Biochemist: What are we starting with, and how does it sit? The target is a domain of human RNA-binding protein 12 (RBM12): FCVYLKGLPFEAENKHVIDFFKKLDIVEDSIYIAYGPNGKATGEGFVEFRNEADYKAALCRHKQYMGNRFIQVHPITK

The binder is an antibody Fv: VH: QVQLVQSGAEVKKPGASVKVSCKASGYTFTSYYMNWVRQAPRQGLEWMGMIQPSEGETRYAQKFKDRVTMTRDTSTSTVYMELSSLRSEDTAVYYCARSGSDTGDYYFDYWGQGTLVTVSS VL: DIVMTQTPLSLSVTPGQPASISCRSSESLLFNDDETWFYWYLHKPGQPPQLLIYLGSNRASGVPDRFSGSGSGTDFTLKISRVEAEDVGVYYCMQSIQIPYTFGGGTKVEIK

In silico complex, binder last:
Amino acid sequence: FCVYLKGLPFEAENKHVIDFFKKLDIVEDSIYIAYGPNGKATGEGFVEFRNEADYKAALCRHKQYMGNRFIQVHPITK
Amino acid sequence: QVQLVQSGAEVKKPGASVKVSCKASGYTFTSYYMNWVRQAPRQGLEWMGMIQPSEGETRYAQKFKDRVTMTRDTSTSTVYMELSSLRSEDTAVYYCARSGSDTGDYYFDYWGQGTLVTVSS
Amino acid sequence: DIVMTQTPLSLSVTPGQPASISCRSSESLLFNDDETWFYWYLHKPGQPPQLLIYLGSNRASGVPDRFSGSGSGTDFTLKISRVEAEDVGVYYCMQSIQIPYTFGGGTKVEIK
Repeated sequence: FCVYLKGLPFEAENKHVIDFFKKLDIVEDSIYIAYGPNGKATGEGFVEFRNEADYKAALCRHKQYMGNRFIQVHPITK
Repeated sequence: QVQLVQSGAEVKKPGASVKVSCKASGYTFTSYYMNWVRQAPRQGLEWMGMIQPSEGETRYAQKFKDRVTMTRDTSTSTVYMELSSLRSEDTAVYYCARSGSDTGDYYFDYWGQGTLVTVSS
Repeated sequence: DIVMTQTPLSLSVTPGQPASISCRSSESLLFNDDETWFYWYLHKPGQPPQLLIYLGSNRASGVPDRFSGSGSGTDFTLKISRVEAEDVGVYYCMQSIQIPYTFGGGTKVEIK
């Protein structure tokens, strides 16, 4: 039960992803934030949820903000 | 029947603070952001920030971050905007405006009537 | 911050004639490759601003069909097919793709 994240702020850290999905049962070890060669986040990320209910709730957080940016939350089909 | 009713006009001296209220009715108060937008004389519209009334989370434009405080009282469905250290440049009409929260509809469908704040020596 | 640039600054129109207002954003306002987080408001004298167009091209409730919004990415246009006396006011574009939300400088529409 994985989602793909786009639009992450360049200062995004795991704690920001956890807060964005607060009240949902995240697999915290699954959090991945892509970084470019300059050490800044590329705006992409990945996170897994322990159950389908929380995965579906995570998809509903599409268009919610993290810092000053609005986050895209997409289902992963593989 | 959505209504946003603001407190009356205020006259303040430089260095003072002002607190403007916005009372909401006709919808579920905690399901929408409340935004504050101002317009100085002969100027355009300027977004100041917003509050989500359910937990009181705020986002402020960087320009106002050190001087603005937004709060709410869910028992009266009222949002407050307080602007401190007033200057003559803060003379403006201040509007509250509702935007979507859960729906992600970040535009202003209903506006309060406006509150004139005049800052003069 | 995203800069919103409106042209013209003012417009004087004979009743019944068309009007066109342009707005450019300093960054793309396209969200998720499908929604444009761009809006038009009208600020009539003595009234609060009112929403005219949301998400680039959708008319808000009660807005006459003589108003139309169009555009892509960073270039947007509001057209009024036949200007009426009640259309007088200042028109503002806005983006909400990024905090702070920012408005264009406004276009004042007057009747000749």

Structural biologist: It has no reliably predicted placement on the target. Nothing here has been made or assayed, so structures and binding outcomes alike are computed. Residues are numbered sequentially along each chain, not by an antibody scheme.

Biochemist: Is this binder improved by heavy-chain Y106Q?

Structural biologist: It appears not; predicted binding worsens. CDR-H3 trades an aromatic ring for a polar amide, but neither version settles clearly enough for contacts to explain the loss.

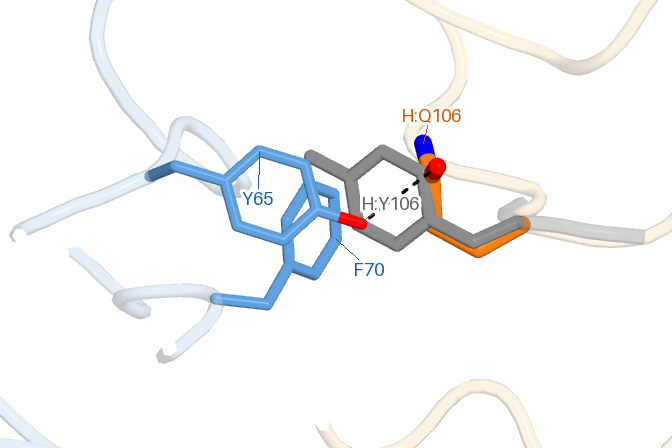
Heavy-chain Y106Q near target Tyr65 and Phe70, with the old binder laid onto the new pose, the old side chain gray, the new orange and target residues blue. Only one of the repeated predictions is pictured each time, with dashes for its possible hydrogen bonds; some don't hold up in repeat predictions, and the text doesn't count them.

Biochemist: Would light-chain S96L help or hurt?

Structural biologist: Hurt, by prediction. Leucine may be too bulky for this CDR-L3 position, though there is no dependable pose to check that against.

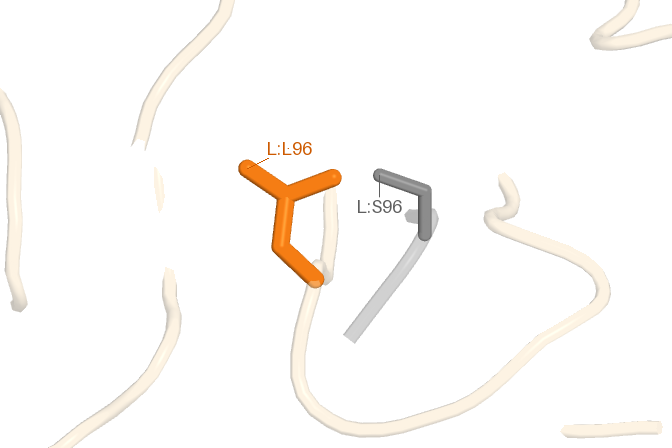
Light-chain S96L, with no target residue close enough to draw.

Biochemist: Is light-chain I99R an improvement or a regression?

Structural biologist: A predicted regression, so the start remains the current lead. A hydrophobic CDR-L3 side chain becomes long and charged, and the placement stays uncertain.

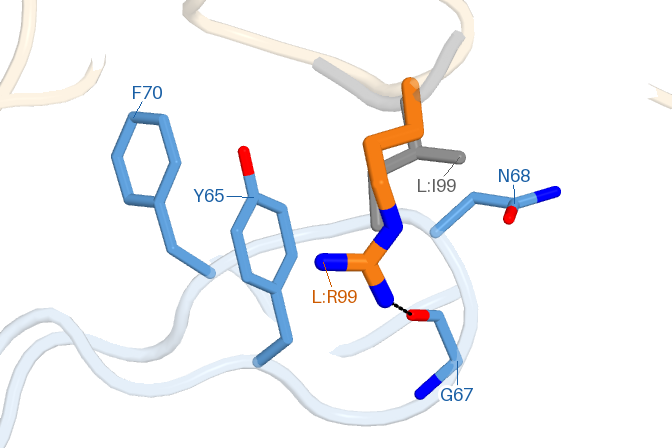
Light-chain I99R with target Tyr65, Gly67, Asn68 and Phe70.

Biochemist: How would you describe the impact of light-chain I99L?

Structural biologist: Positive, most likely: modelled binding improves, and this becomes the current lead. A credible pose emerges, in which Leu99 rests against target Asn68 and Phe70 and hydrogen-bonds through its backbone to Asn68, a loop residue. Leucine branches farther from the backbone than isoleucine, which may let the two loops meet while keeping the hydrophobic character that arginine gives up.

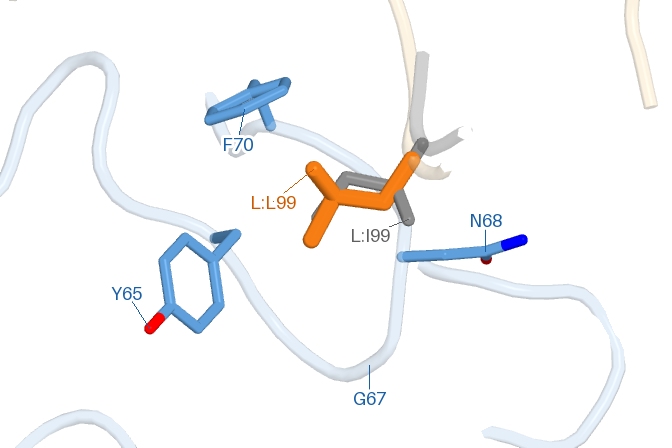
Light-chain I99L with target Tyr65, Gly67, Asn68 and Phe70.

Biochemist: Does light-chain S96G improve on that?

Structural biologist: It appears not; predicted binding is far worse. Ser96 only grazes target Phe70, yet with glycine the pose becomes unreliable. Since leucine also does poorly, serine may help shape CDR-L3, being small without glycine's flexibility.

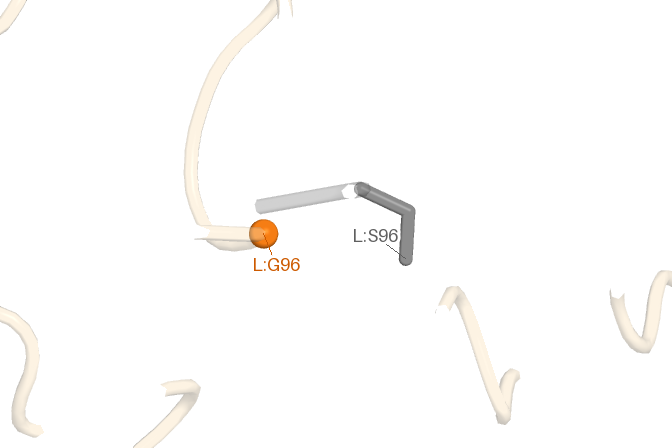
Light-chain S96G, with no target residue near enough to show.

Biochemist: Would heavy-chain R59E together with light-chain Q98Y help or hurt?

Structural biologist: The pair is expected to hurt. In the current lead, Arg59 of CDR-H2 lies against target Tyr65 and hydrogen-bonds to it, while Gln98 of CDR-L3 brushes target Asn68, Arg69 and Phe70. The variant has no clear placement. The charge reversal, the bulky ring or both could be responsible.

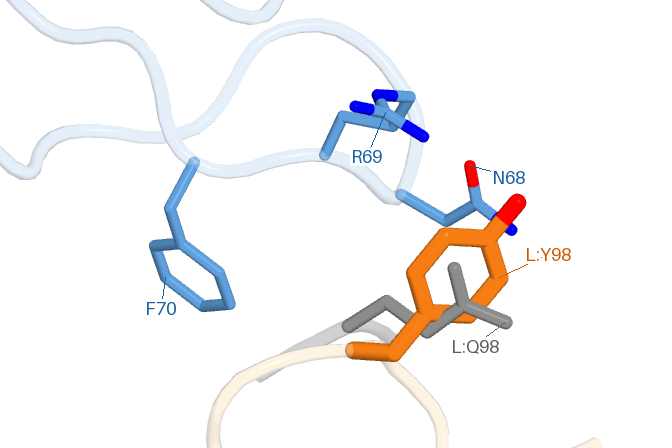
Light-chain Q98Y with target Asn68, Arg69 and Phe70.

Biochemist: Is heavy-chain G104S a step forward or back?

Structural biologist: A large step back in predicted binding. Gly104 in CDR-H3 just reaches target Lys63, and with serine the pose is no longer trustworthy. So light a contact explains little; perhaps the loop needs glycine's backbone freedom.

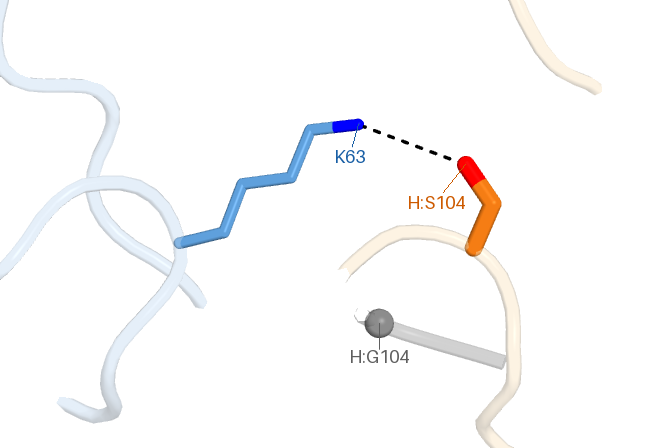
Heavy-chain G104S near target Lys63, with the old binder laid onto the new pose.

Biochemist: What is the impact of light-chain W37M and I97R together?

Structural biologist: Positive, the prediction says, and both join the current lead. In CDR-L1, Trp37 lies against target Lys63 and Phe70, whereas Met37 keeps only Phe70. In CDR-L3, Ile97 scarcely meets target Phe70, while Arg97 hydrogen-bonds to its backbone, despite sitting near the like charge of target Arg69.

Elsewhere, the backbones of heavy-chain Gly104 and light-chain Phe31 gain hydrogen bonds to target Lys63 and Gln72 respectively, while heavy-chain Arg59 loses its bond to target Tyr65. This round alone cannot credit either replacement.

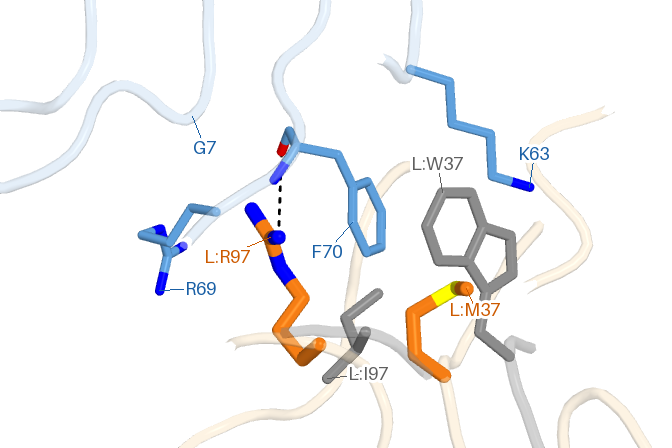
Light-chain W37M and I97R with target Gly7, Lys63, Arg69 and Phe70.

Biochemist: Is the binder improved by light-chain N32S?

Structural biologist: It appears not; predicted binding hardly changes, so Asn32 stays. Either small polar side chain in CDR-L1 merely skims target Gln72.

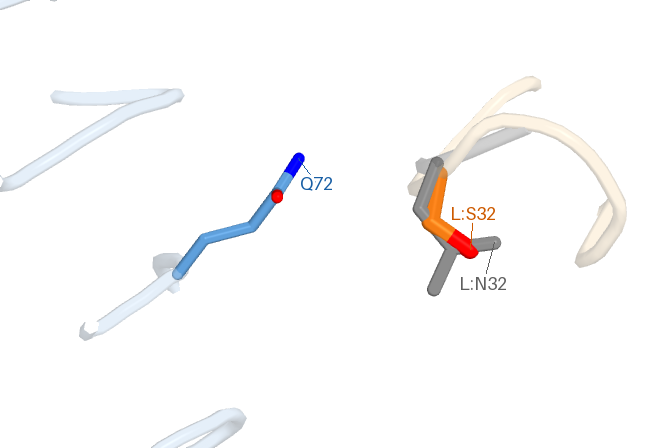
Light-chain N32S beside target Gln72.

Biochemist: Would restoring tryptophan with light-chain M37W help or hurt?

Structural biologist: Neither, really, as modelled, and Met37 stays. Tryptophan regains target Lys63 alongside Phe70, while hydrogen bonds reshuffle: heavy-chain Glu57 gains one to target Tyr65, for example, and light-chain Tyr101 loses its own. Since undoing W37M costs nothing evident, I97R probably supplies the pair's gain.

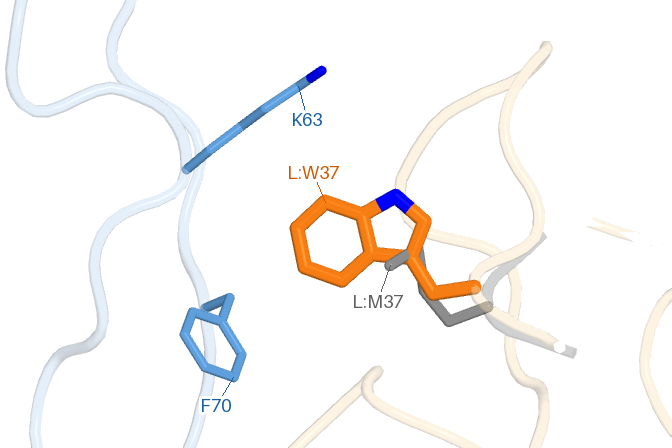
Light-chain M37W with target Lys63 and Phe70.

Biochemist: Is light-chain N32G an improvement or a regression?

Structural biologist: A slight predicted improvement, and it is carried forward. Glycine, like asparagine, has only a glancing contact with target Gln72, and neighboring light-chain Phe31 loses its backbone hydrogen bond to that residue. The contacts don't account for the gain.

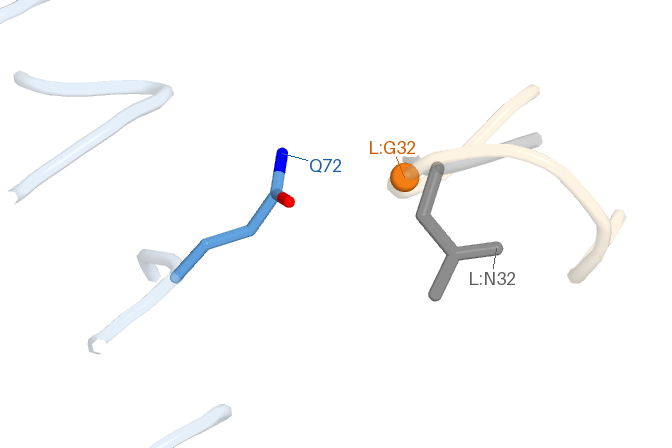
Light-chain N32G beside target Gln72.

Biochemist: How would you describe the effect of heavy-chain G104D?

Structural biologist: Negative, most likely, for computed binding. Aspartate keeps the backbone hydrogen bond to target Lys63 and adds packing and a salt bridge there. However, heavy-chain Glu55 loses its salt bridge with target Lys23, and heavy-chain Ser101 its backbone hydrogen bond to target Gln64. Taken with the serine result, this suggests a side chain here disturbs how CDR-H3 sits, outweighing a local attraction.

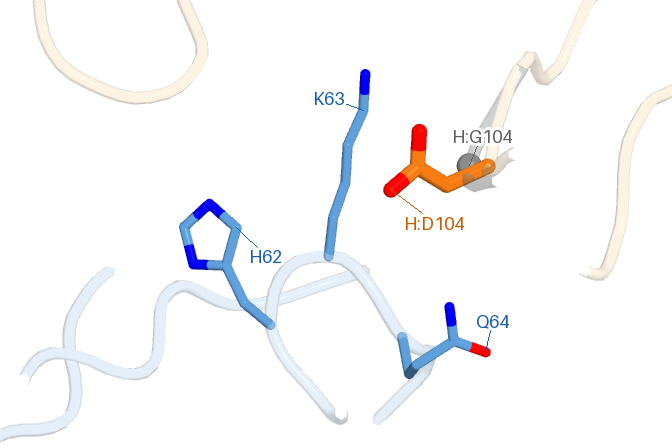
Heavy-chain G104D with target His62, Lys63 and Gln64.

Biochemist: With light-chain Gly32 in place, does light-chain M37W improve the binder?

Structural biologist: It appears not; predicted binding slips slightly. Both side chains now lie against target Lys63 and Phe70, so tryptophan adds no new partner. The heavy chain gains hydrogen bonds to target Gln64, Tyr65 and Asn68, but loses its Glu55 salt bridge, its Gly104 hydrogen bond and its Met50 packing against target Tyr65. That exchange may be mildly unfavorable.

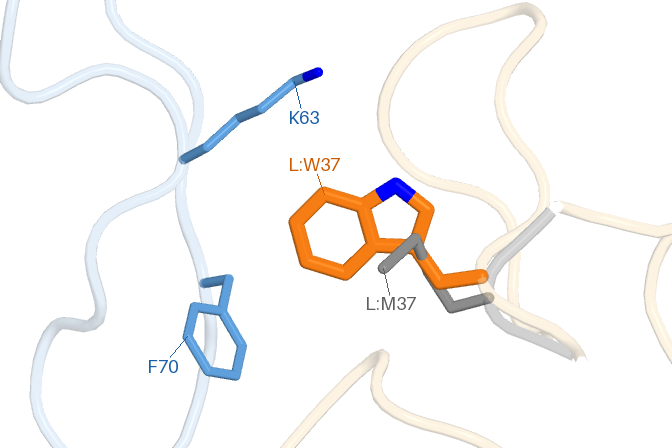
Light-chain M37W beside target Lys63 and Phe70.

Biochemist: Would heavy-chain Y106M help or hurt?

Structural biologist: Hurt badly, by prediction. Tyr106 hydrogen-bonds to the backbone of target Lys63 and nestles against target Tyr65 and Phe70; with methionine, no convincing pose remains. Glutamine also fares worse here, suggesting that the site favors a ring and a hydroxyl together.

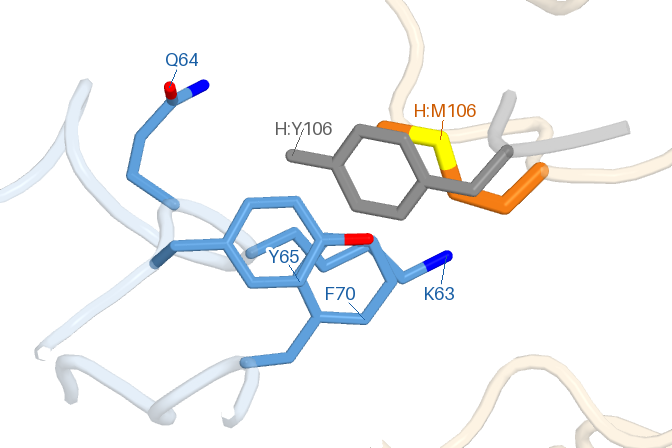
Heavy-chain Y106M with target Lys63, Gln64, Tyr65 and Phe70.

Biochemist: Which design comes out best overall?

Structural biologist: The one carrying light-chain N32G, W37M, I97R and I99L: VH: QVQLVQSGAEVKKPGASVKVSCKASGYTFTSYYMNWVRQAPRQGLEWMGMIQPSEGETRYAQKFKDRVTMTRDTSTSTVYMELSSLRSEDTAVYYCARSGSDTGDYYFDYWGQGTLVTVSS VL: DIVMTQTPLSLSVTPGQPASISCRSSESLLFGDDETMFYWYLHKPGQPPQLLIYLGSNRASGVPDRFSGSGSGTDFTLKISRVEAEDVGVYYCMQSRQLPYTFGGGTKVEIK

Its predicted binding is far better than the start's, with moderate confidence in the interface.

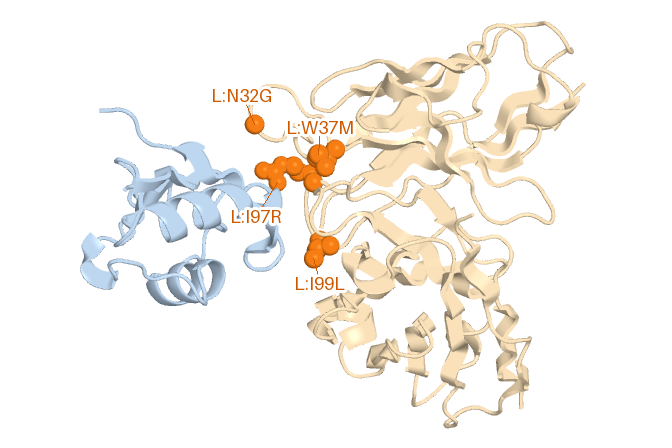
The whole final complex, with the target pale blue, the binder pale orange and side chains that differ from the start as orange spheres.

Biochemist: So what does this target want from a binder?

Structural biologist: The predictions favor aromatic and hydrophobic side chains covering Tyr65 and Phe70 on the target's strands. Heavy-chain Tyr106 meets both, heavy-chain Met50 and light-chain Leu99 cover Tyr65, and light-chain Phe31 and Met37 cover Phe70. Leu99 also holds target Asn68 through its backbone.

Around that patch, acidic heavy-chain Glu55 and light-chain Glu35 pair with target Lys23 and Lys63 respectively, though no round varies them. In the light chain, the predictions prefer leucine at 99, serine at 96 and probably arginine at 97, with only slight preferences for glycine at 32 and methionine at 37.

They disfavor losing the heavy-chain Tyr106 ring, combining heavy-chain R59E with light-chain Q98Y, or adding a side chain at heavy-chain Gly104, even one that offers a salt bridge.